# Changes to a minibinder against an EF-Tu/EF1A C-terminal domain protein

The surface covered by the binder consisted mostly of loops, where charged side chains lay among small hydrophobic patches, with a glutamate on a strand nearby. It belonged to the translation elongation factor EFTu/EF1A C-terminal domain-containing protein from *Allomuricauda*, and the sequence used may represent a single domain.

Target sequence: MSIRIDFIAKVKFRTAKEGGRKSPAVEGYRPDLKFEFSESMFMAHQSWIEKDIVYPGDEIHARVTLASPHLLANKLAIGTGFTLNEGIYIVGYGQIEEIINPDLIKKV

Starting binder, 80 residues: NEPRYFKLLYDDKYLIYIFIDADGSKILTIADKENPNDYVDYDVDDAIVTEYDDGTLIIVFDGFEFIAKKIGNHVYRILQ

The predicted pose of the binder on its target:
């Protein structure tokens, strides 16, 4: 089955000094996303347009695939912000630039 | 002055990387292929990582020696 992309985001990874990851993020990375409008977190796989691994402190474009996209139906818009989370630790920040799965688009 | 990394192919279960910072500090990262968020970082500053012109990579750490052959950009297969 081909990889489905739900949205594309600009993502900034925190440095280790800021409390982010110590090592680079590698293939298969799927942290939990936290959106302002929800108390829940949402696991999402990401891959990166510019390179194969992402170092702490990098700013990069991510192709994001939600594990359970139906839980975010009609909730997202271009410009929607989120954090990347590994357990209780925020390791980065993202902002949606393009929504590929139209079911996610917030209804006005 | 450039960070370097080596993706090490050993088995079908784990993602294995060595990251070398410009100051020579080294991290060995081992992640579960099926769940890469399940990972461990080891500080391996004492590891000796030597790359030869023919694509041979030798890693010496904690009394063990691993020999790998370059098969792609940043990608090395560990030999038995």
């Amino acid at each position: 089955m081909s990889i489905r992309i739900d949205f594309i985001a600009k993502v900034k990874f925190r440095t280790a000094k800021e409390g982010g990851r110590k090592s680079p993020a590698v293939e298969g990375y799927r942290p939990d996303l936290k959106f302002e409008f929800s108390e829940s977190m949402f696991m999402a796989h990401q891959s990166w347009i510019e390179k194969d691994i992402v170092y702490p402190g990098d700013e990069i474009h991510a192709r994001v695939t939600l594990a359970s996209p139906h839980l975010l139906a009609n909730k997202l818009a271009i410009g929607t912000g989120f954090t990347l989370n590994e357990g209780i630790y925020i390791v980065g920040y993202g902002q949606i630039e393009e929504i590929i799965n139209p079911d996610l688009i917030k209804k006005v | 002055n450039e960070p370097r990394y080596f993706k090490l192919l050993y088995d079908d279960k784990y993602l294995i990387y060595i990251f070398i910072d410009a100051d020579g500090s080294k991290i060995l990262t081992i992640a579960d292929k099926e769940n890469p968020n399940d990972y461990v970082d080891y500080d391996v500053d004492d590891a000796i990582v030597t790359e030869y012109d023919d694509g041979t990579l030798i890693i010496v750490f904690d009394g063990f020696e691993f020999i790998a052959k370059k098969i792609g950009n940043h990608v090395y297969r560990i030999l038995q």

The binder presented its first four strands and adjoining loops to the target's R21–R30 stretch, I53, Y55 and E86. Each design was compared with the best one so far, called the working design. All structures and binding outcomes were computed by a predictive model, and none was measured.

## F61Y

The first design added a hydroxyl to the binder's F61, a sixth-strand residue without lasting target contact. Predicted affinity decreased sharply. Y61 also stayed clear of the target, and the binder's N35 gained a hydrogen bond to target R30, so the contacts did not explain the loss.

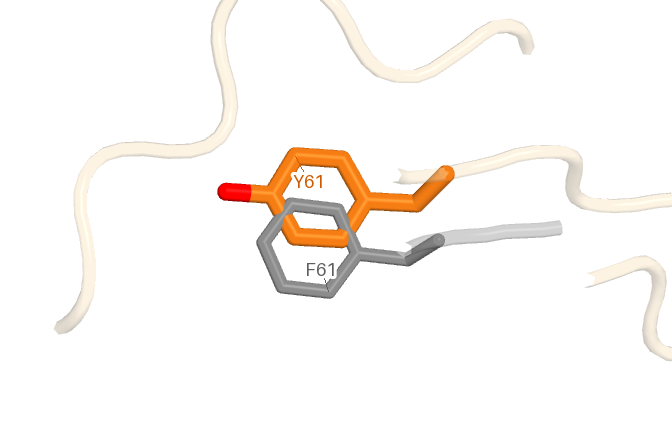
F61Y, with no target residue near enough to draw, in the close-up colours of gray for the old side chain, orange for the new and blue for the target. Throughout, dashed lines are the polar contacts of just the one model drawn; a bond that most other predictions lack is treated as absent in the text.

## N37L

The binder's loop residue N37 lay against target R30 and hydrogen-bonded to its backbone. With leucine there, the design ranked far worse, and the model could not place it reliably. Leucine is similar in size but has no amide, suggesting that the hydrogen bond helped to anchor this loop.

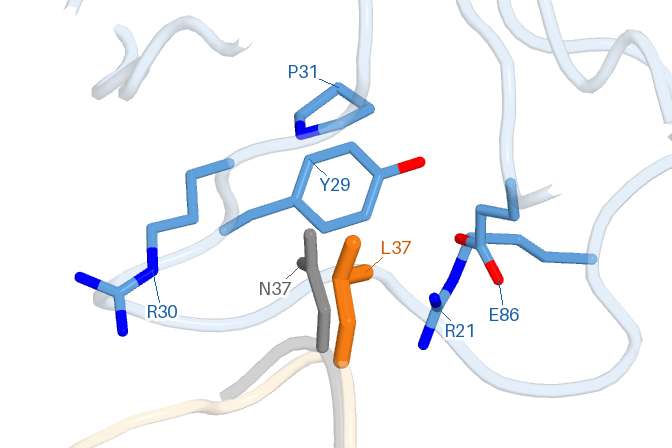
N37L beside target R21, Y29, R30, P31 and E86.

## Y17V

Valine replaced Y17, which extended from the binder's second strand onto target V26. Computed binding went down steeply. No dependable arrangement of the complex emerged, perhaps because valine was too short to cover the hydrophobic surface that the ring had reached.

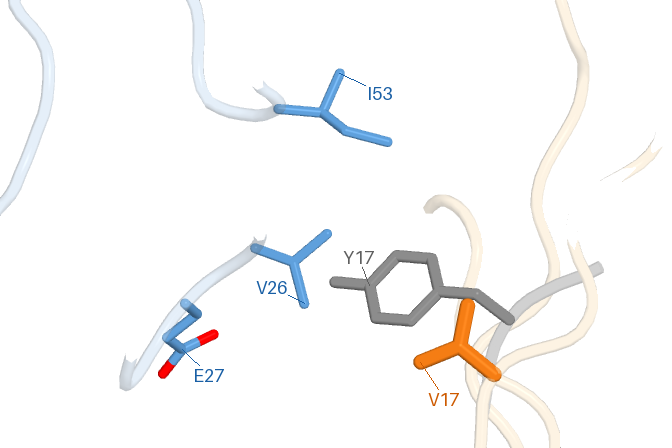
Y17V with target V26, E27 and I53.

## T29Y

On the binder's third strand, T29 only grazed target S23. Substituting tyrosine left predicted affinity essentially unchanged, and the change was set aside. The ring reached target V26, while the binder's P36 and D41 settled against target R30 and S23, respectively. These added contacts brought no evident benefit here.

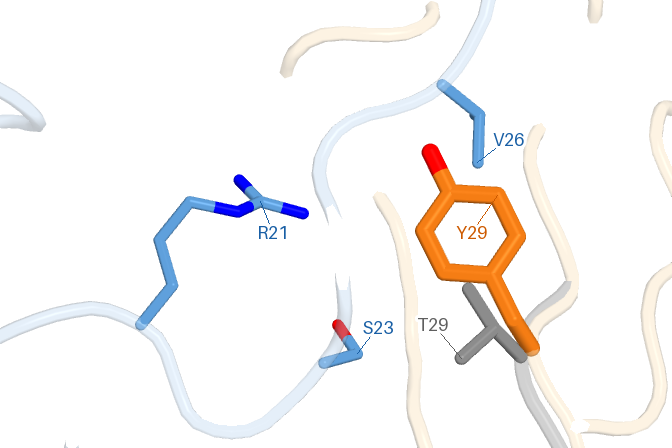
T29Y near target R21, S23 and V26.

## F19L

F19, on the binder's second strand, rested on target S23, P24 and I53. When it became leucine, the modelled interaction got much weaker and the binder's position became uncertain. Hydrophobicity alone seemed insufficient, as a branched side chain offers less flat surface than a ring for bridging neighbouring loops.

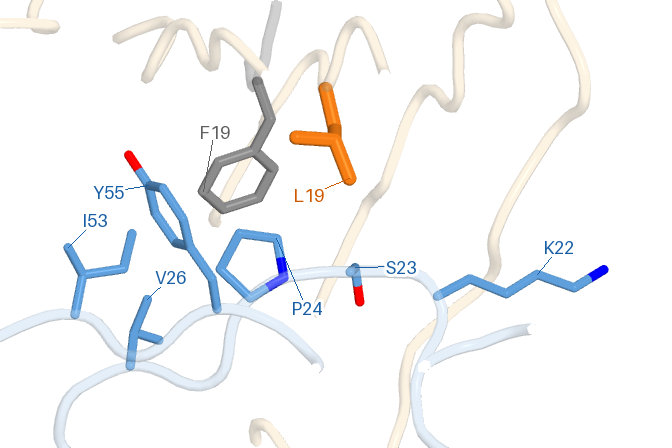
F19L among target K22, S23, P24, V26, I53 and Y55.

## Y39D

This design put aspartate in place of the binder's fourth-strand Y39, which packed against and hydrogen-bonded to target R21 and E86. It ranked far worse, with no trustworthy binding geometry. Aspartate probably lacked the reach of tyrosine, and its charge, although complementary to R21, could have repelled E86.

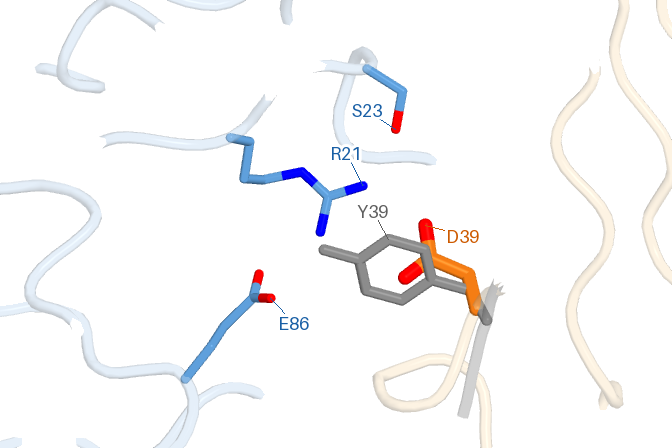
Y39D, overlaid on the earlier design's pose, with target R21, S23 and E86.

## P3K

In the binder's N-terminal loop, P3 made only glancing contact with target Y55. Lysine increased predicted affinity, and P3K entered the working design. The new side chain packed against Y55, plausibly because its long, flexible hydrocarbon portion could lie along an aromatic ring that proline scarcely reached.

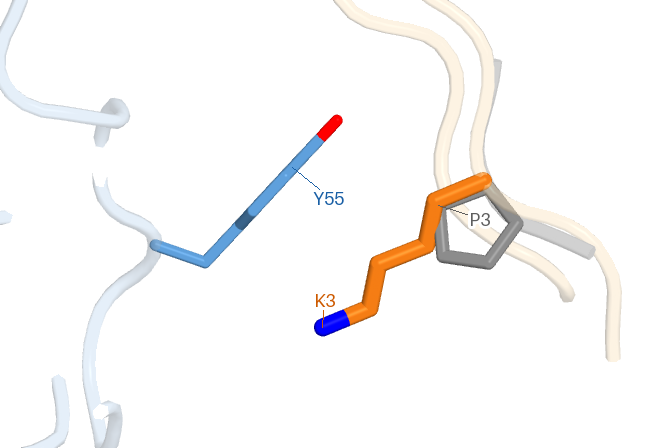
P3K next to target Y55.

## I27V

The binder's I27, on the third strand, sat against target K22 and S23. Trimming it to valine made computed binding go down, so isoleucine stayed. V27 merely brushed those residues, which suggested that isoleucine's extra carbon was needed to close the gap to this loop.

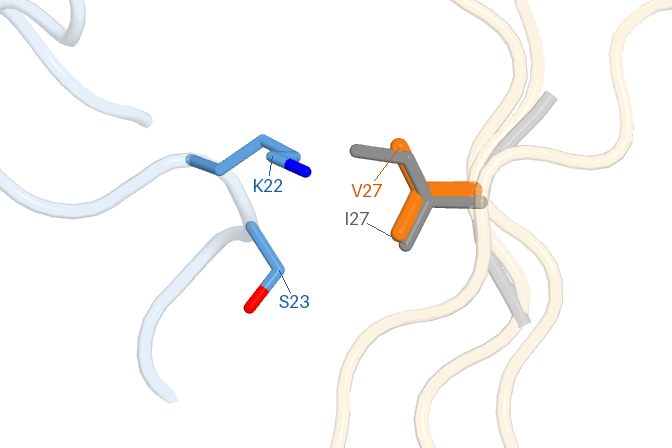
I27V facing target K22 and S23.

## T29Y

Tyrosine was again substituted for the binder's T29, which had lightly touched target S23, now with K3 present. The modelled interaction got stronger, and the working design became P3K/T29Y. Y29 covered target V26 and the binder's D41 packed against target S23, although binder Y39 lost its packing on target E86. Burying more of V26 may have helped, but that contact had also formed in the earlier, neutral attempt, so the contacts did not account for the difference.

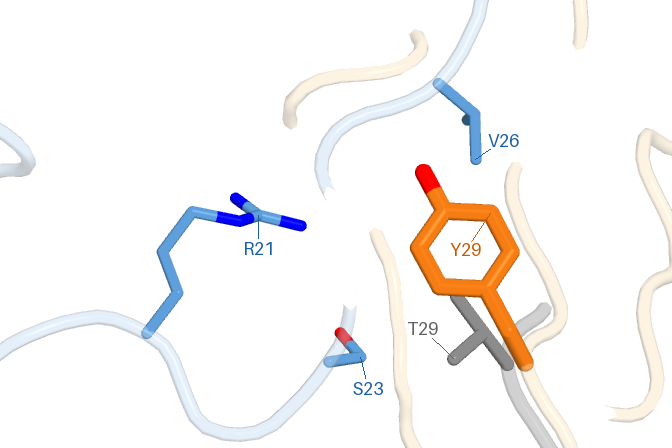
T29Y in the K3-bearing binder, with target R21, S23 and V26.

## F19W

The binder's F19, by now in contact with target S23, P24, V26 and I53, was enlarged to tryptophan. A large decrease in predicted affinity followed. W19 retained P24, V26 and I53 but lost S23, as though the bulkier ring could not sit in the same way. Together with the leucine result, this pointed to a requirement for a particular shape.

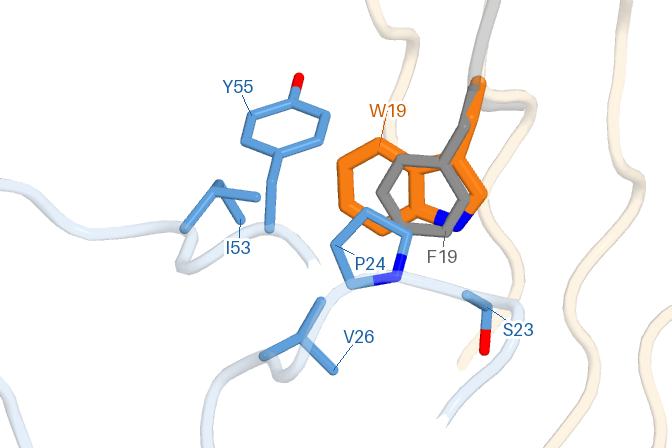
F19W amid target S23, P24, V26, I53 and Y55.

## Y39W

Tryptophan was next placed at the binder's Y39, which hydrogen-bonded to target R21 and E86 and leaned on R21. Computed binding went down heavily. W39 only skimmed target R21, S23 and E86, and the binder's D41 no longer packed on S23. Since neither aspartate nor tryptophan could substitute, the site probably needed a hydroxyl, able to donate and accept hydrogen bonds, held at the length of a tyrosine.

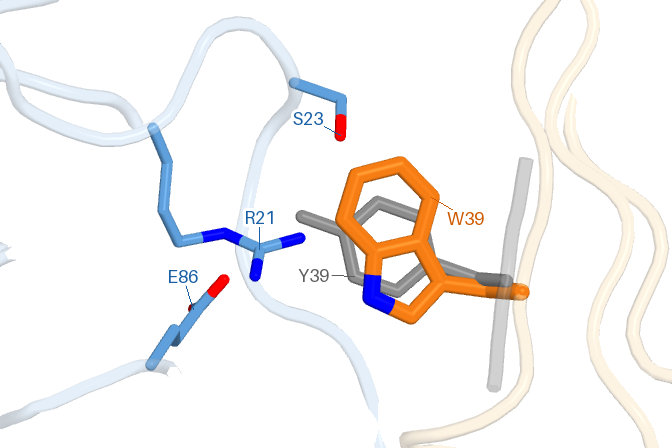
Y39W alongside target R21, S23 and E86.

## A31Q

A31, on the binder's third strand, had no persistent contact with the target. With glutamine the design ranked better, making P3K/T29Y/A31Q the working design. Q31 hydrogen-bonded to the backbone of target E27, and the binder's Y17 and P36 gained packing on target I53 and R30, respectively. Meanwhile, target R30 lost its hydrogen bonds with binder E34 and N35 and its packing with binder N37. The long amide presumably reached a backbone group inaccessible to alanine, although the wider rearrangement may also have contributed.

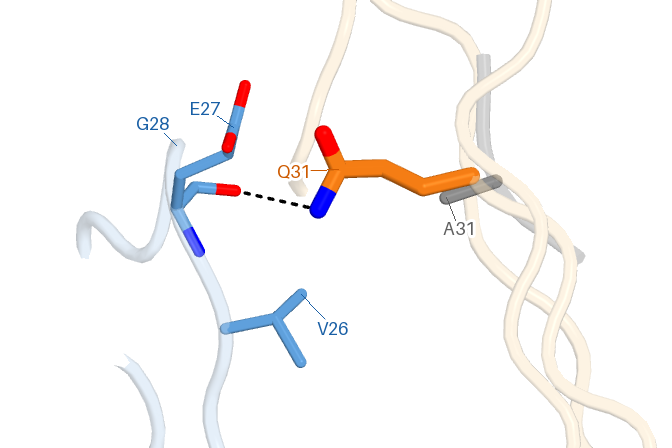
A31Q near target V26, E27 and G28.

## L15E

The binder's second-strand L15, which lay against target E27, was changed to glutamate. The modelled interaction became far weaker. E15 kept no stable target contact, and binder Y17 came away from target I53. Binder Y29 gained packing on target S23 and binder E34 regained its backbone hydrogen bond to target R30, without making up the loss. Repulsion from E27, in place of nonpolar packing, was a likely cause.

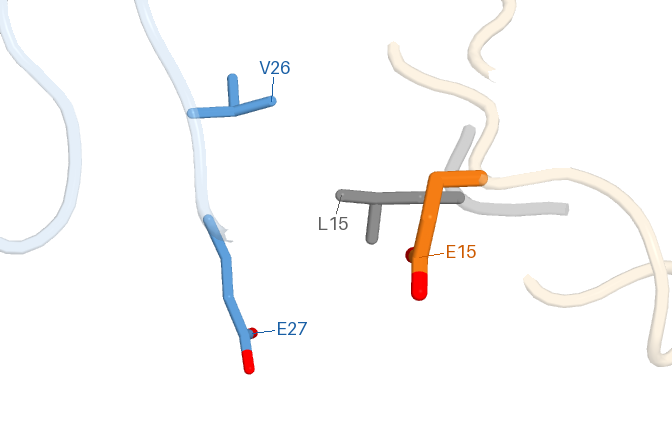
L15E opposite target V26 and E27.

## D41A

Alanine replaced D41 on the binder's fourth strand. The aspartate had packed against target K22 and S23, forming a salt bridge and a backbone hydrogen bond with K22 and a hydrogen bond with S23. Predicted affinity decreased greatly. A41 was left with marginal contact to S23, while binder F19 lost S23, binder I27 lost K22, and the salt bridge from binder D43 to K22 disappeared. The carboxylate therefore seemed to hold this target loop in position for its neighbours.

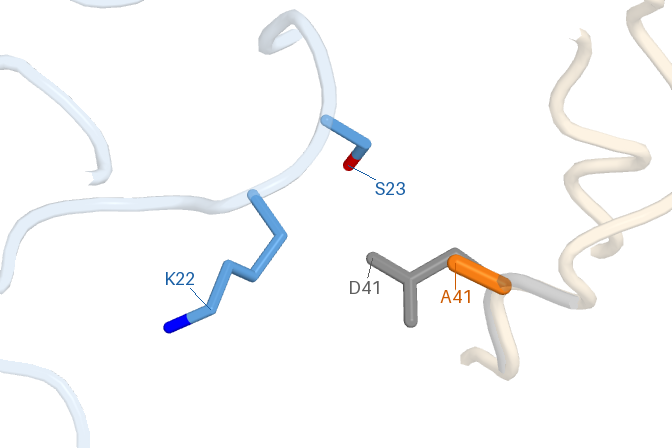
D41A with target K22 and S23.

## F19L

Leucine was tested again at the binder's F19, whose ring spanned target S23, P24, V26 and I53. The design ranked far below the working design, and once more no reliable complex was obtained. The changes adopted since the first attempt apparently could not compensate for removing the ring.

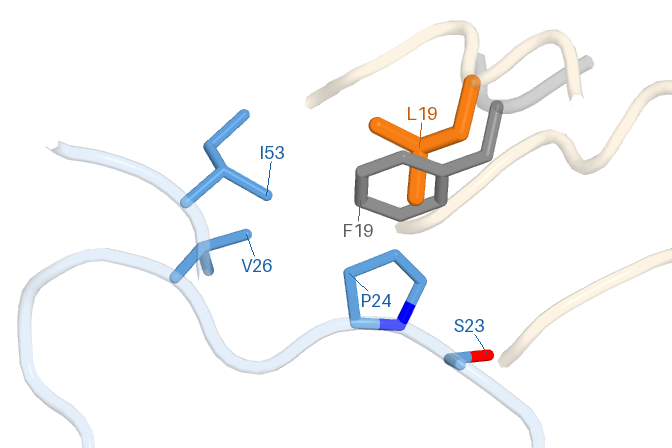
F19L with target S23, P24, V26 and I53.

## F19Y

This design added a hydroxyl to the same binder ring, which packed on target S23, P24, V26 and I53. Computed binding went down drastically, and the model settled on no convincing placement. The hydroxyl may have been crowded or buried without a partner. Smaller, larger and more polar replacements had all fared poorly, consistent with a close fit around phenylalanine.

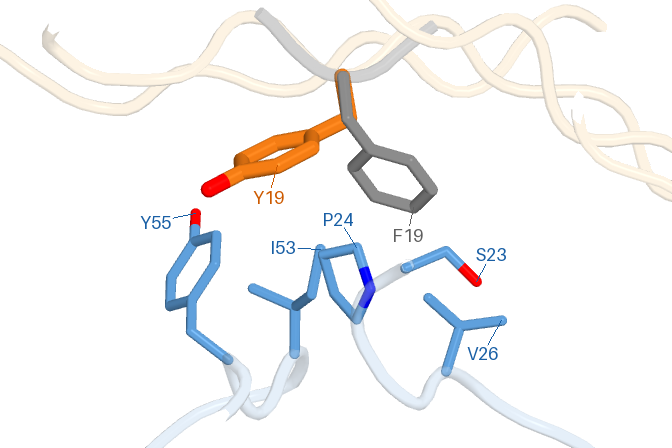
F19Y surrounded by target S23, P24, V26, I53 and Y55.

## K69T

K69, on the binder's seventh strand, made no regular contact with the target. Changing it to threonine left the ranking about level, and lysine was retained. T69 likewise stayed off the interface, which probably explained the indifference.

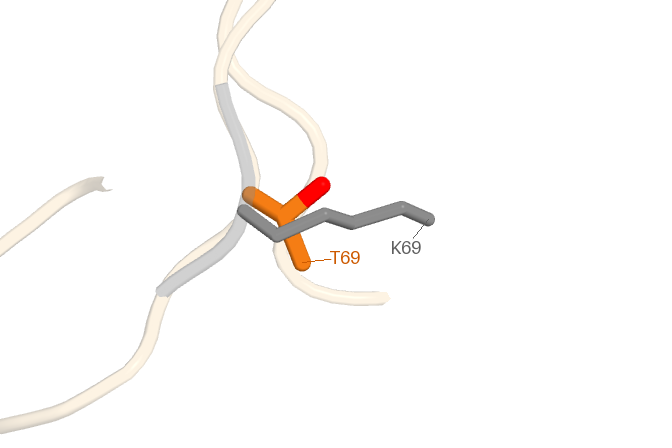
K69T, with no target residue close enough to be shown.

## The resulting design and the target's preferences

The best design overall was P3K/T29Y/A31Q. It ranked far better than the starting binder, and its interface was predicted with confidence.

Final binder sequence: NEKRYFKLLYDDKYLIYIFIDADGSKILYIQDKENPNDYVDYDVDDAIVTEYDDGTLIIVFDGFEFIAKKIGNHVYRILQ

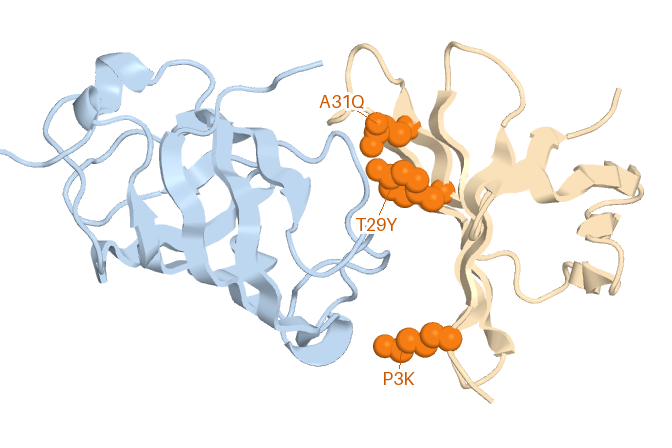
The whole final complex, with the target pale blue, the binder pale orange and the side chains that differ from the start as orange spheres.

The predictions favored aromatic cover for the target's P24, V26 and I53: phenylalanine specifically at binder position 19, tyrosine at 17 and, once K3 was present, tyrosine at 29. Target K22 and S23 were best served by aspartate at binder position 41 and isoleucine at 27. Polar anchors came from binder Y39 against target R21 and E86, and from the amides of binder N37 and Q31 against the backbone of target R30 and E27. Binder L15 suited the side chain of target E27, and binder K3 extended the interface to target Y55. The binder's Y5, K7, P36 and D43 also made contacts but were never varied.

The predictions argued against shortening the packing side chains, removing the polar anchors, placing an acid beside target E27, or using tryptophan at binder positions 19 and 39. They also favored keeping binder F61, even though it lay away from the target.